# Design review: an antibody Fv against a bacterial ABM domain-containing protein

Target, a bacterial ABM domain-containing protein: MAIIVFSKITITKGFQTWKEMVYEADGKLEEHGIKFIFAGTQKDDPTKLHVIMQFPSMDALEAFKGDEELTKKRIQAGAVVETMEMTPMSDDYLTNYPEPHIRH

Starting Fv, numbered sequentially along each chain: VH: EVQLVQSGAEVKKPGASVKVSCKASGYTFTDSFTYWVRQAPGQGLEWIGEIIHVLRKSNFNEKFKSRATLTVDTSTSTAYLELSSLRSEDTAVYYCARLGRYIYWGQGTLVTVSS VL: DIQMTQSPSSLSASVGDRVTITCKASQNIYTWLAWFQQKPGKAPKGLIRSASKLESGVPSRFSGSGSGTDFTLTISSLQPEDFATYYCQQQRNNPWTFGQGTKVEIK

Structure prediction before any mutation:
Amino acid sequence: MAIIVFSKITITKGFQTWKEMVYEADGKLEEHGIKFIFAGTQKDDPTKLHVIMQFPSMDALEAFKGDEELTKKRIQAGAVVETMEMTPMSDDYLTNYPEPHIRH
Amino acid sequence: EVQLVQSGAEVKKPGASVKVSCKASGYTFTDSFTYWVRQAPGQGLEWIGEIIHVLRKSNFNEKFKSRATLTVDTSTSTAYLELSSLRSEDTAVYYCARLGRYIYWGQGTLVTVSS
Amino acid sequence: DIQMTQSPSSLSASVGDRVTITCKASQNIYTWLAWFQQKPGKAPKGLIRSASKLESGVPSRFSGSGSGTDFTLTISSLQPEDFATYYCQQQRNNPWTFGQGTKVEIK
Repeated sequence: MAIIVFSKITITKGFQTWKEMVYEADGKLEEHGIKFIFAGTQKDDPTKLHVIMQFPSMDALEAFKGDEELTKKRIQAGAVVETMEMTPMSDDYLTNYPEPHIRH
Repeated sequence: EVQLVQSGAEVKKPGASVKVSCKASGYTFTDSFTYWVRQAPGQGLEWIGEIIHVLRKSNFNEKFKSRATLTVDTSTSTAYLELSSLRSEDTAVYYCARLGRYIYWGQGTLVTVSS
Repeated sequence: DIQMTQSPSSLSASVGDRVTITCKASQNIYTWLAWFQQKPGKAPKGLIRSASKLESGVPSRFSGSGSGTDFTLTISSLQPEDFATYYCQQQRNNPWTFGQGTKVEIK
């Protein structure tokens, strides 16, 4: 059962550094089955990152939360992990954007 | 501007303990994690363990797990390695490394274990 | 533990030569590999992170490549100050193991 999660986290080294970390972690994220639906910073406060992720199961979400090596990469990229807020979402959602992207 | 400054050289007898400090100096807004490496004379680099600062969580190379302790004092931005039950083969230069956007290394601390 | 094997163990080259050092991991480490330079009596210095990204202040003659298990450090035009020992380090799993080192001598 797929799990959609909204998260918010403070980042201290800029969104470009955070995106580089995500690209460097592509293999690890693929192993967890994680898909990014959206990631972006607030226009009025670029230290506030908002992310929408899909996990293939609750087990995958727990594996992601417990992956210390990935946590270290996120810390290196400036993620302030104690500020993480996660909100599980219904998988019944609406979009009119057929290809969400983080490749740019 | 970030510098890691380690404590001075130590001479110890077998069976003793040593505590090496690693202080971040300069202005910084970010914590991270610290790992420790040693290098015996004429040898390569050996990873000892790490501490994830915000979690106060330590992980070790199994070789050192029973004898090593890693701690952090966030008020002074200082990490510590304590190694107990020293043997002559523990003679090495001990380095701290801190990873942020770039990799920062301390200058090294020579620990000599001799009778 | 992930084993890191460097080749060659040592080499001699002239100023201006192209030098290539390889590092092989015993299992997939994605691009989670760093390269370090160490001169005698000195602490290691970071050169490359994430297989290919230059550290601050590292001359552009240094480059890194590779993913998975096979990685390469290249010095495009060797300089006198590049005499050193070079180490790779995997950063996928604890313990973050190093290769055995490659000593580069300049003739």

All structures and binding outcomes here were computed, not measured.

## Light-chain N94→E

Bearing light-chain N94→E, the binder was predicted to bind far less strongly than the parent. In CDR-L3, N94 had hydrogen-bonded to target E69 and K72, also reaching E69 through its backbone. The variant could not be placed reliably, but glutamate probably lost the amide's hydrogen-bond donor role while setting a negative charge beside E69.

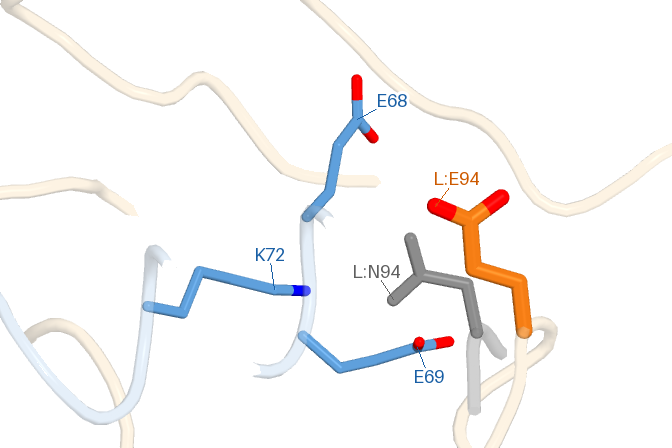
Light-chain N94→E near target E68, E69 and K72, with the old side chain gray, the new one orange and target residues blue. Each close-up shows one of several predicted models, with close polar atoms joined by dashes; the description keeps to bonds found in a majority of the models.

## Light-chain N94→Y

Taken alone, light-chain N94→Y was expected to bind much less tightly than the parent, and its pose was uncertain. Tyrosine is uncharged, so repulsion could not explain both losses here. The small amide probably fitted between target E69 and K72 in a way neither larger side chain could.

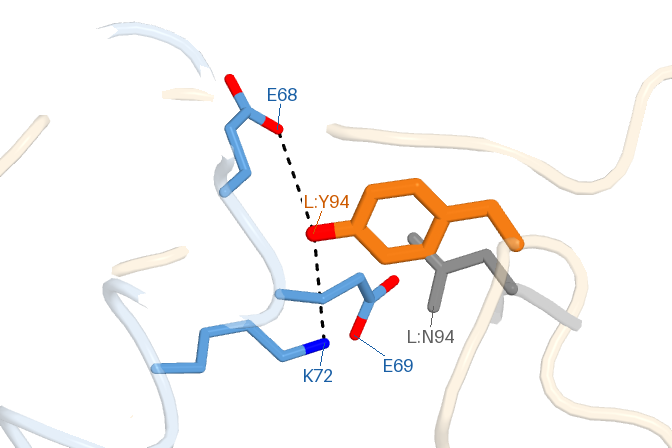
Light-chain N94→Y near target E68, E69 and K72.

## Light-chain Y30→H

For light-chain Y30→H, predicted affinity was far below the parent's. In CDR-L1, Y30 had lain against target G27 and K28 and hydrogen-bonded to E31. No dependable pose emerged, but histidine's shorter ring may have been unable to cover that helical surface and reach E31 together.

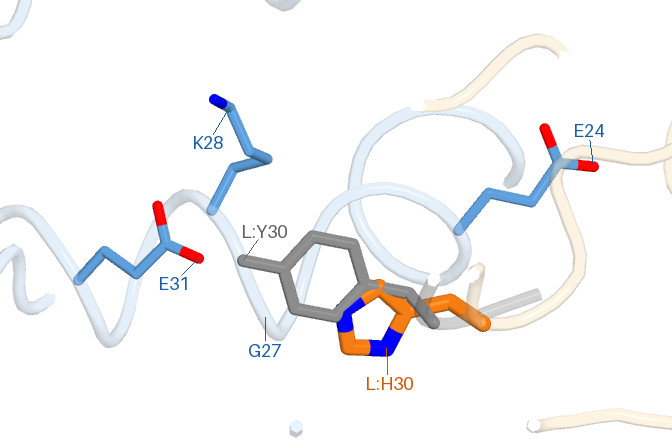
Light-chain Y30→H near target E24, G27, K28 and E31.

## Heavy-chain I52→V

With heavy-chain I52→V, the binder was modelled as binding far more weakly than the parent. I52, in CDR-H2, had packed against target K72, whose long hydrocarbon stem suits a nonpolar neighbour. Valine is one carbon shorter and may have left a gap, though the variant's placement was too uncertain to show it.

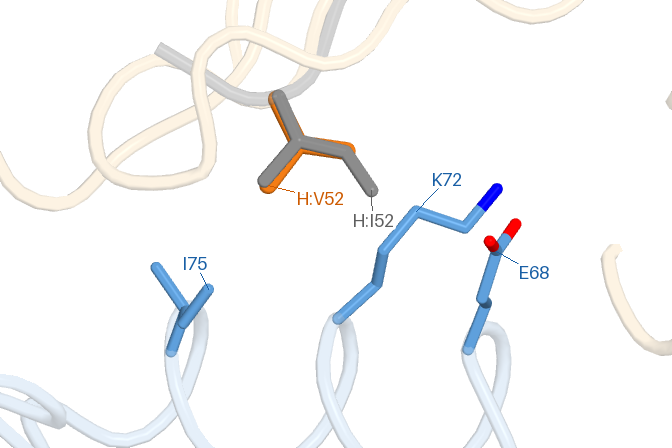
Heavy-chain I52→V near target E68, K72 and I75.

## Light-chain Y30→T

On its own, light-chain Y30→T was predicted to bind less tightly than the parent, with no trustworthy pose. Threonine kept a hydroxyl, but probably held it too near the backbone to reach target E31, and offered no ring to lay over G27 and K28.

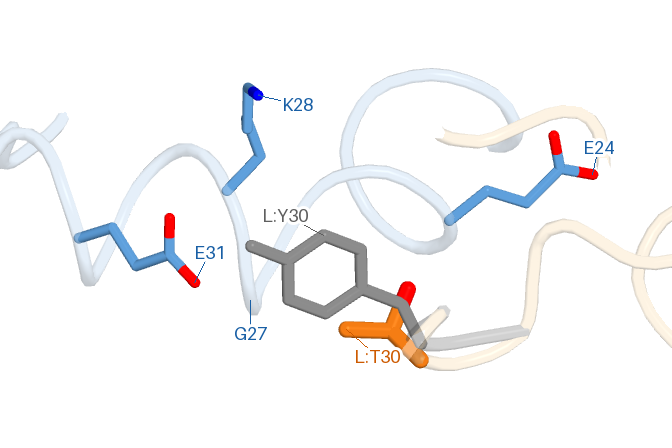
Light-chain Y30→T, laid onto the parent's pose, near target E24, G27, K28 and E31.

## Light-chain Y30→L

Variant light-chain Y30→L had lower computed affinity than the parent, and its position on the target was unresolved. Leucine offered nonpolar bulk but no hydrogen bond for target E31. The three replacements suggested that the site needed tyrosine's ring and distant hydroxyl together. The contacts did not explain why histidine fared worst.

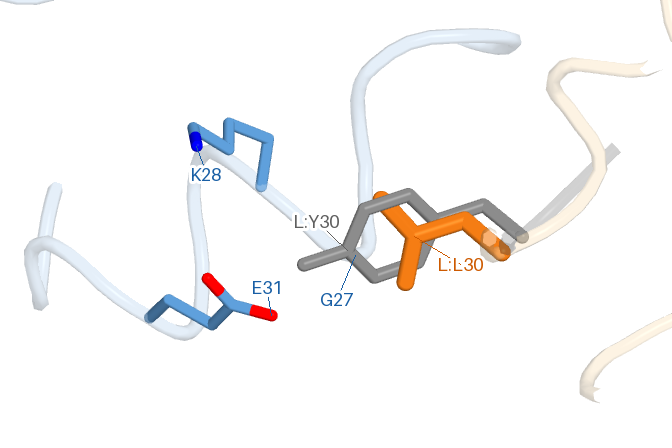
Light-chain Y30→L near target G27, K28 and E31.

## Heavy-chain K57→Q

Carrying heavy-chain K57→Q, the binder was expected to bind less strongly than the parent. K57, in CDR-H2, had formed a salt bridge with target E68. The variant gave no reliable pose, but the missing charge was a likely cause, since a neutral amide can at best hydrogen-bond to a carboxylate.

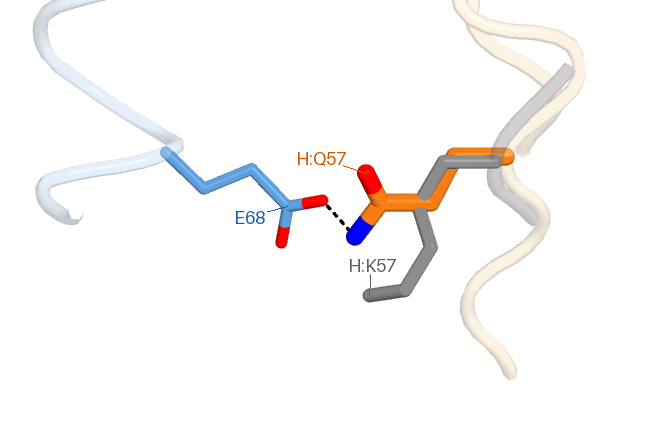
Heavy-chain K57→Q near target E68.

## Light-chain W32→K

By itself, light-chain W32→K was predicted to bind far less tightly than the parent. In CDR-L1, W32 had packed against target A25, K28 and K73 and hydrogen-bonded to the backbone of E24. The new arrangement was uncertain. Losing the broad indole ring probably mattered most, and a positive charge near two target lysines may have added to the cost.

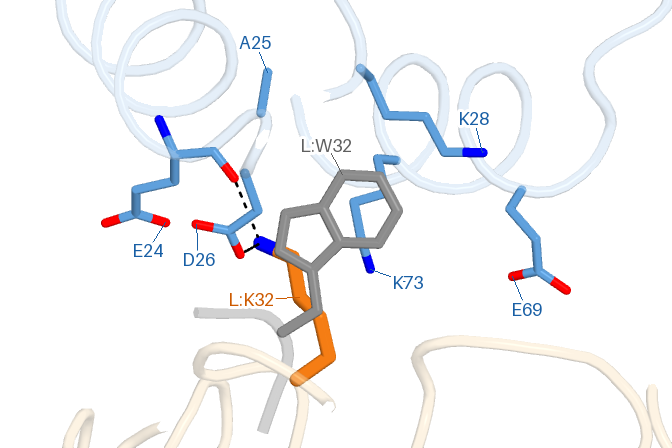
Light-chain W32→K near target E24, A25, D26, K28, E69 and K73.

## Heavy-chain N59→T

Predicted affinity for heavy-chain N59→T was lower than the parent's. N59, in CDR-H2, had hydrogen-bonded to target E68, the partner of heavy-chain K57. Threonine can also donate a hydrogen bond but has less reach, a plausible explanation that the uncertain pose could not confirm.

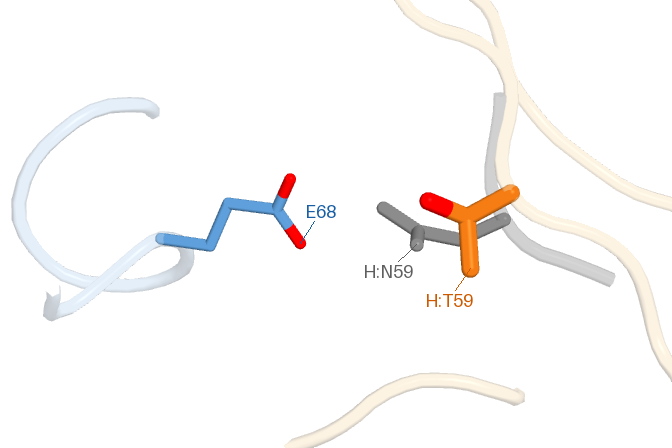
Heavy-chain N59→T near target E68.

## Heavy-chain I52→L

Bearing heavy-chain I52→L, the binder was computed to bind less strongly than the parent and could not be positioned with confidence. Leucine keeps isoleucine's volume but branches farther out. Its loss was milder than valine's, suggesting that both size and shape mattered against target K72.

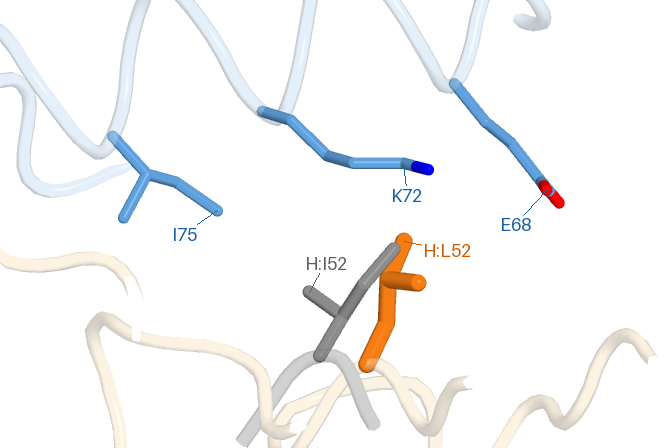
Heavy-chain I52→L near target E68, K72 and I75.

## Light-chain Q91→Y

Taken alone, light-chain Q91→Y was expected to bind much less tightly than the parent. Q91, in CDR-L3, had only grazed target E69 and K73, so lost contacts hardly explained the drop. Without a dependable pose, crowding by the rigid ring remained a guess, but slight contact evidently did not mark a position as free to change.

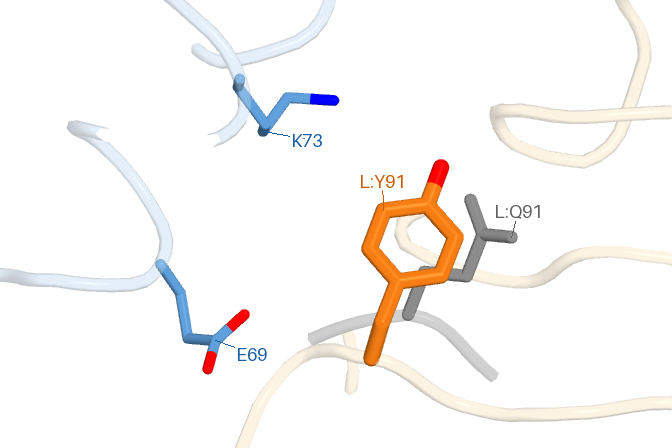
Light-chain Q91→Y near target E69 and K73.

## Heavy-chain R101→L

For heavy-chain R101→L, predicted affinity was higher than the parent's. In CDR-H3, arginine had hydrogen-bonded to target T17, whereas leucine only brushed T17 and Q76. These contacts did not account for the gain. Possibly the hydrogen bond had not repaid the cost of confining a long, charged side chain. The edit was carried forward, and this variant became the parent.

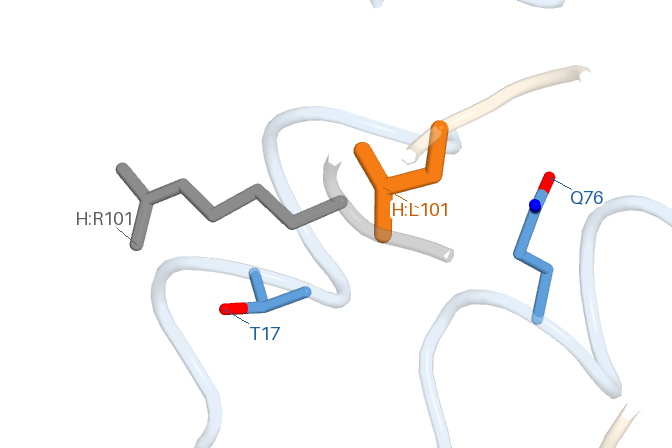
Heavy-chain R101→L near target T17 and Q76, with the old binder laid onto the new pose.

## Heavy-chain L99→D

With heavy-chain L99→D added, the binder was predicted to bind far more strongly than the parent. In that parent, L99 of CDR-H3 had made only slight contact with target Q76. Aspartate both packed against Q76 and hydrogen-bonded to it, as suits a carboxylate facing an amide.

Light-chain Q91 also gained a hydrogen bond to target Q76 and, through its backbone, another to K73. Heavy-chain E50 no longer sat close to the like charge of target E69, while light-chain W32 lost its hydrogen bond to the target E24 backbone. The gain probably reflected this wider resettling as well as the direct bond. The new parent carried both heavy-chain edits, R101→L + L99→D.

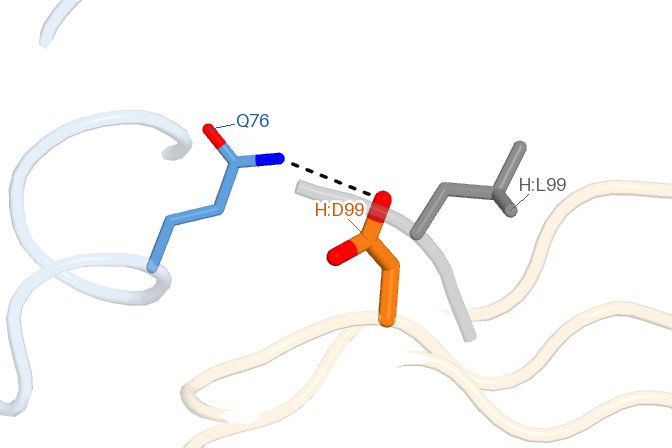
Heavy-chain L99→D near target Q76, with the old binder laid onto the new pose.

## Light-chain T31→S

On its own, light-chain T31→S was expected to bind about as tightly as the parent. Both residues at this CDR-L1 position only skimmed target E24, so threonine's methyl group seemed to contribute little. Heavy-chain D31 came near the like charge of target E82, with no evident net cost. The parent was kept.

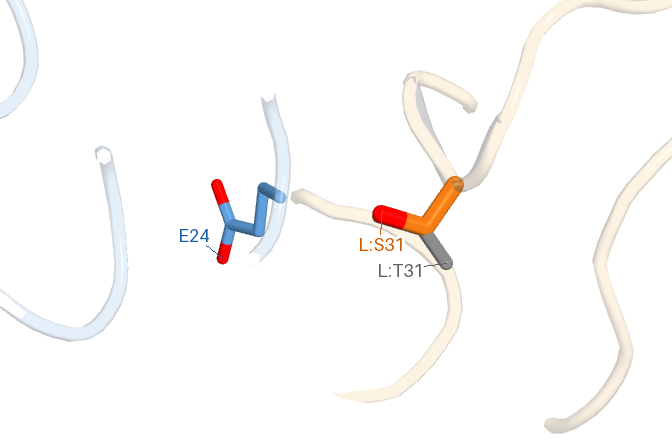
Light-chain T31→S near target E24.

## Light-chain W32→N

Variant light-chain W32→N had much lower predicted affinity than the parent. Tryptophan had packed against target E24, A25, K28 and K73, while asparagine instead hydrogen-bonded to D26 and K73. Light-chain Y30 shifted from target G27 and K28 to D26, and light-chain S50 lost its hydrogen bond to target E24. As with lysine, a polar side chain apparently could not replace the broad ring, which may also have held its neighbours in place.

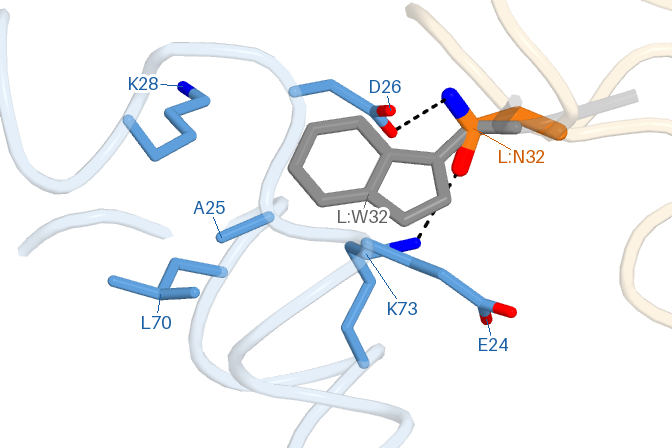
Light-chain W32→N near target E24, A25, D26, K28, L70 and K73.

## Heavy-chain I52→T

Carrying heavy-chain I52→T, the binder was modelled as binding far less strongly than the parent. Isoleucine had packed against target E68 and K72, but threonine kept neither contact and only grazed I75. A hydrogen bond gained between light-chain N94 and target E69 did not compensate. Threonine and valine, both shorter than isoleucine, each cost more than leucine, which pointed to a need for nonpolar reach.

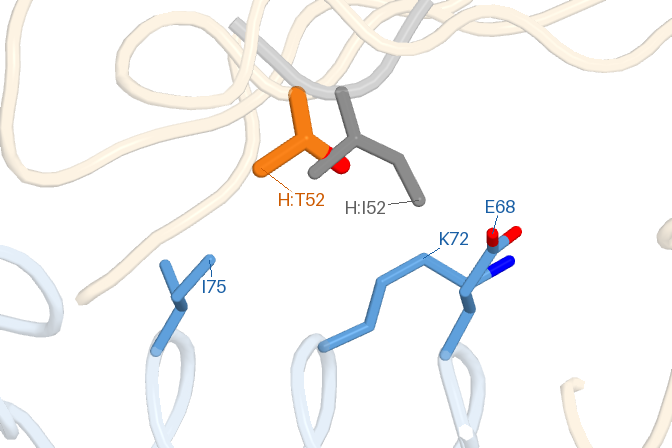
Heavy-chain I52→T near target E68, K72 and I75.

## Light-chain T31→I

By itself, light-chain T31→I was predicted to bind less tightly than the parent. Isoleucine packed against target E24, which threonine had scarcely reached. Heavy-chain T30 gained a hydrogen bond to target E82, and heavy-chain L55 and K57 gained packing against target E68. However, light-chain Y30 lost its packing on target G27 and K28, and light-chain W32 lost target A25. Since serine had been tolerated, the added bulk probably displaced these more valuable aromatic contacts. The edit was dropped.

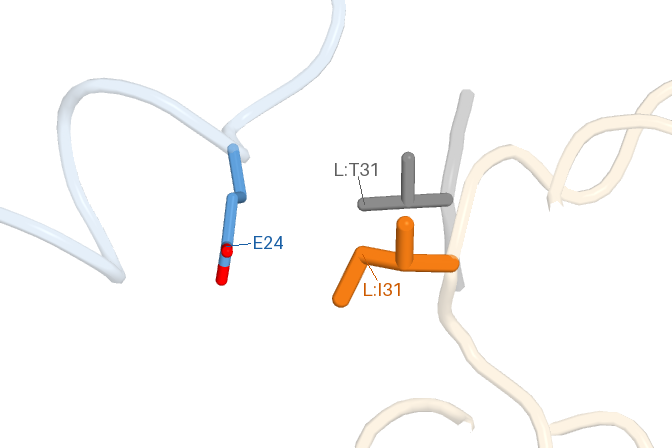
Light-chain T31→I near target E24.

## The resulting design

The best design was the starting Fv with heavy-chain R101→L + L99→D. It was predicted to bind far more strongly than the start, with a confidently modelled interface.

Final Fv: VH: EVQLVQSGAEVKKPGASVKVSCKASGYTFTDSFTYWVRQAPGQGLEWIGEIIHVLRKSNFNEKFKSRATLTVDTSTSTAYLELSSLRSEDTAVYYCARDGLYIYWGQGTLVTVSS VL: DIQMTQSPSSLSASVGDRVTITCKASQNIYTWLAWFQQKPGKAPKGLIRSASKLESGVPSRFSGSGSGTDFTLTISSLQPEDFATYYCQQQRNNPWTFGQGTKVEIK

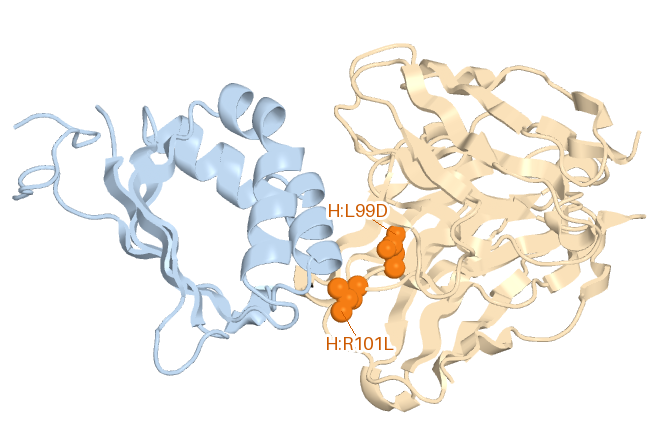
The whole final complex, with the target pale blue, the binder pale orange and the side chains that differ from the start as orange spheres.

## What this target wants from a binder

The predictions favored a binder gripping two helical stretches of the target. Along E68 to Q76, they favored matched polar partners: a positive heavy-chain K57 and the amide of heavy-chain N59 for target E68, the compact amide of light-chain N94 by target E69 and K72, and heavy-chain D99 with light-chain Q91 for target Q76. Heavy-chain I52 supplied nonpolar packing against target E68 and K72. Heavy-chain F33 and E50 and light-chain W96 also surrounded target K72, but were never varied.

Along target E20 to E31, the predictions favored large aromatics. Light-chain Y30 covered target G27 and K28 while reaching E31, and light-chain W32 spanned target E24, A25, K28 and K73. Between them, light-chain position 31 did best as a small threonine or serine. Light-chain S50 and K53, also untested, gave polar partners to target E24, with K53 reaching E20 too.

The improvements both came from CDR-H3: a short polar partner for target Q76, and leucine at heavy-chain 101, which finally rested against target K13. The predictions disfavored shrinking either CDR-L1 aromatic, shortening or reshaping heavy-chain I52, weakening the partners of target E68, and enlarging light-chain positions 31, 91 or 94. New contacts did not pay when they came at the expense of established packing.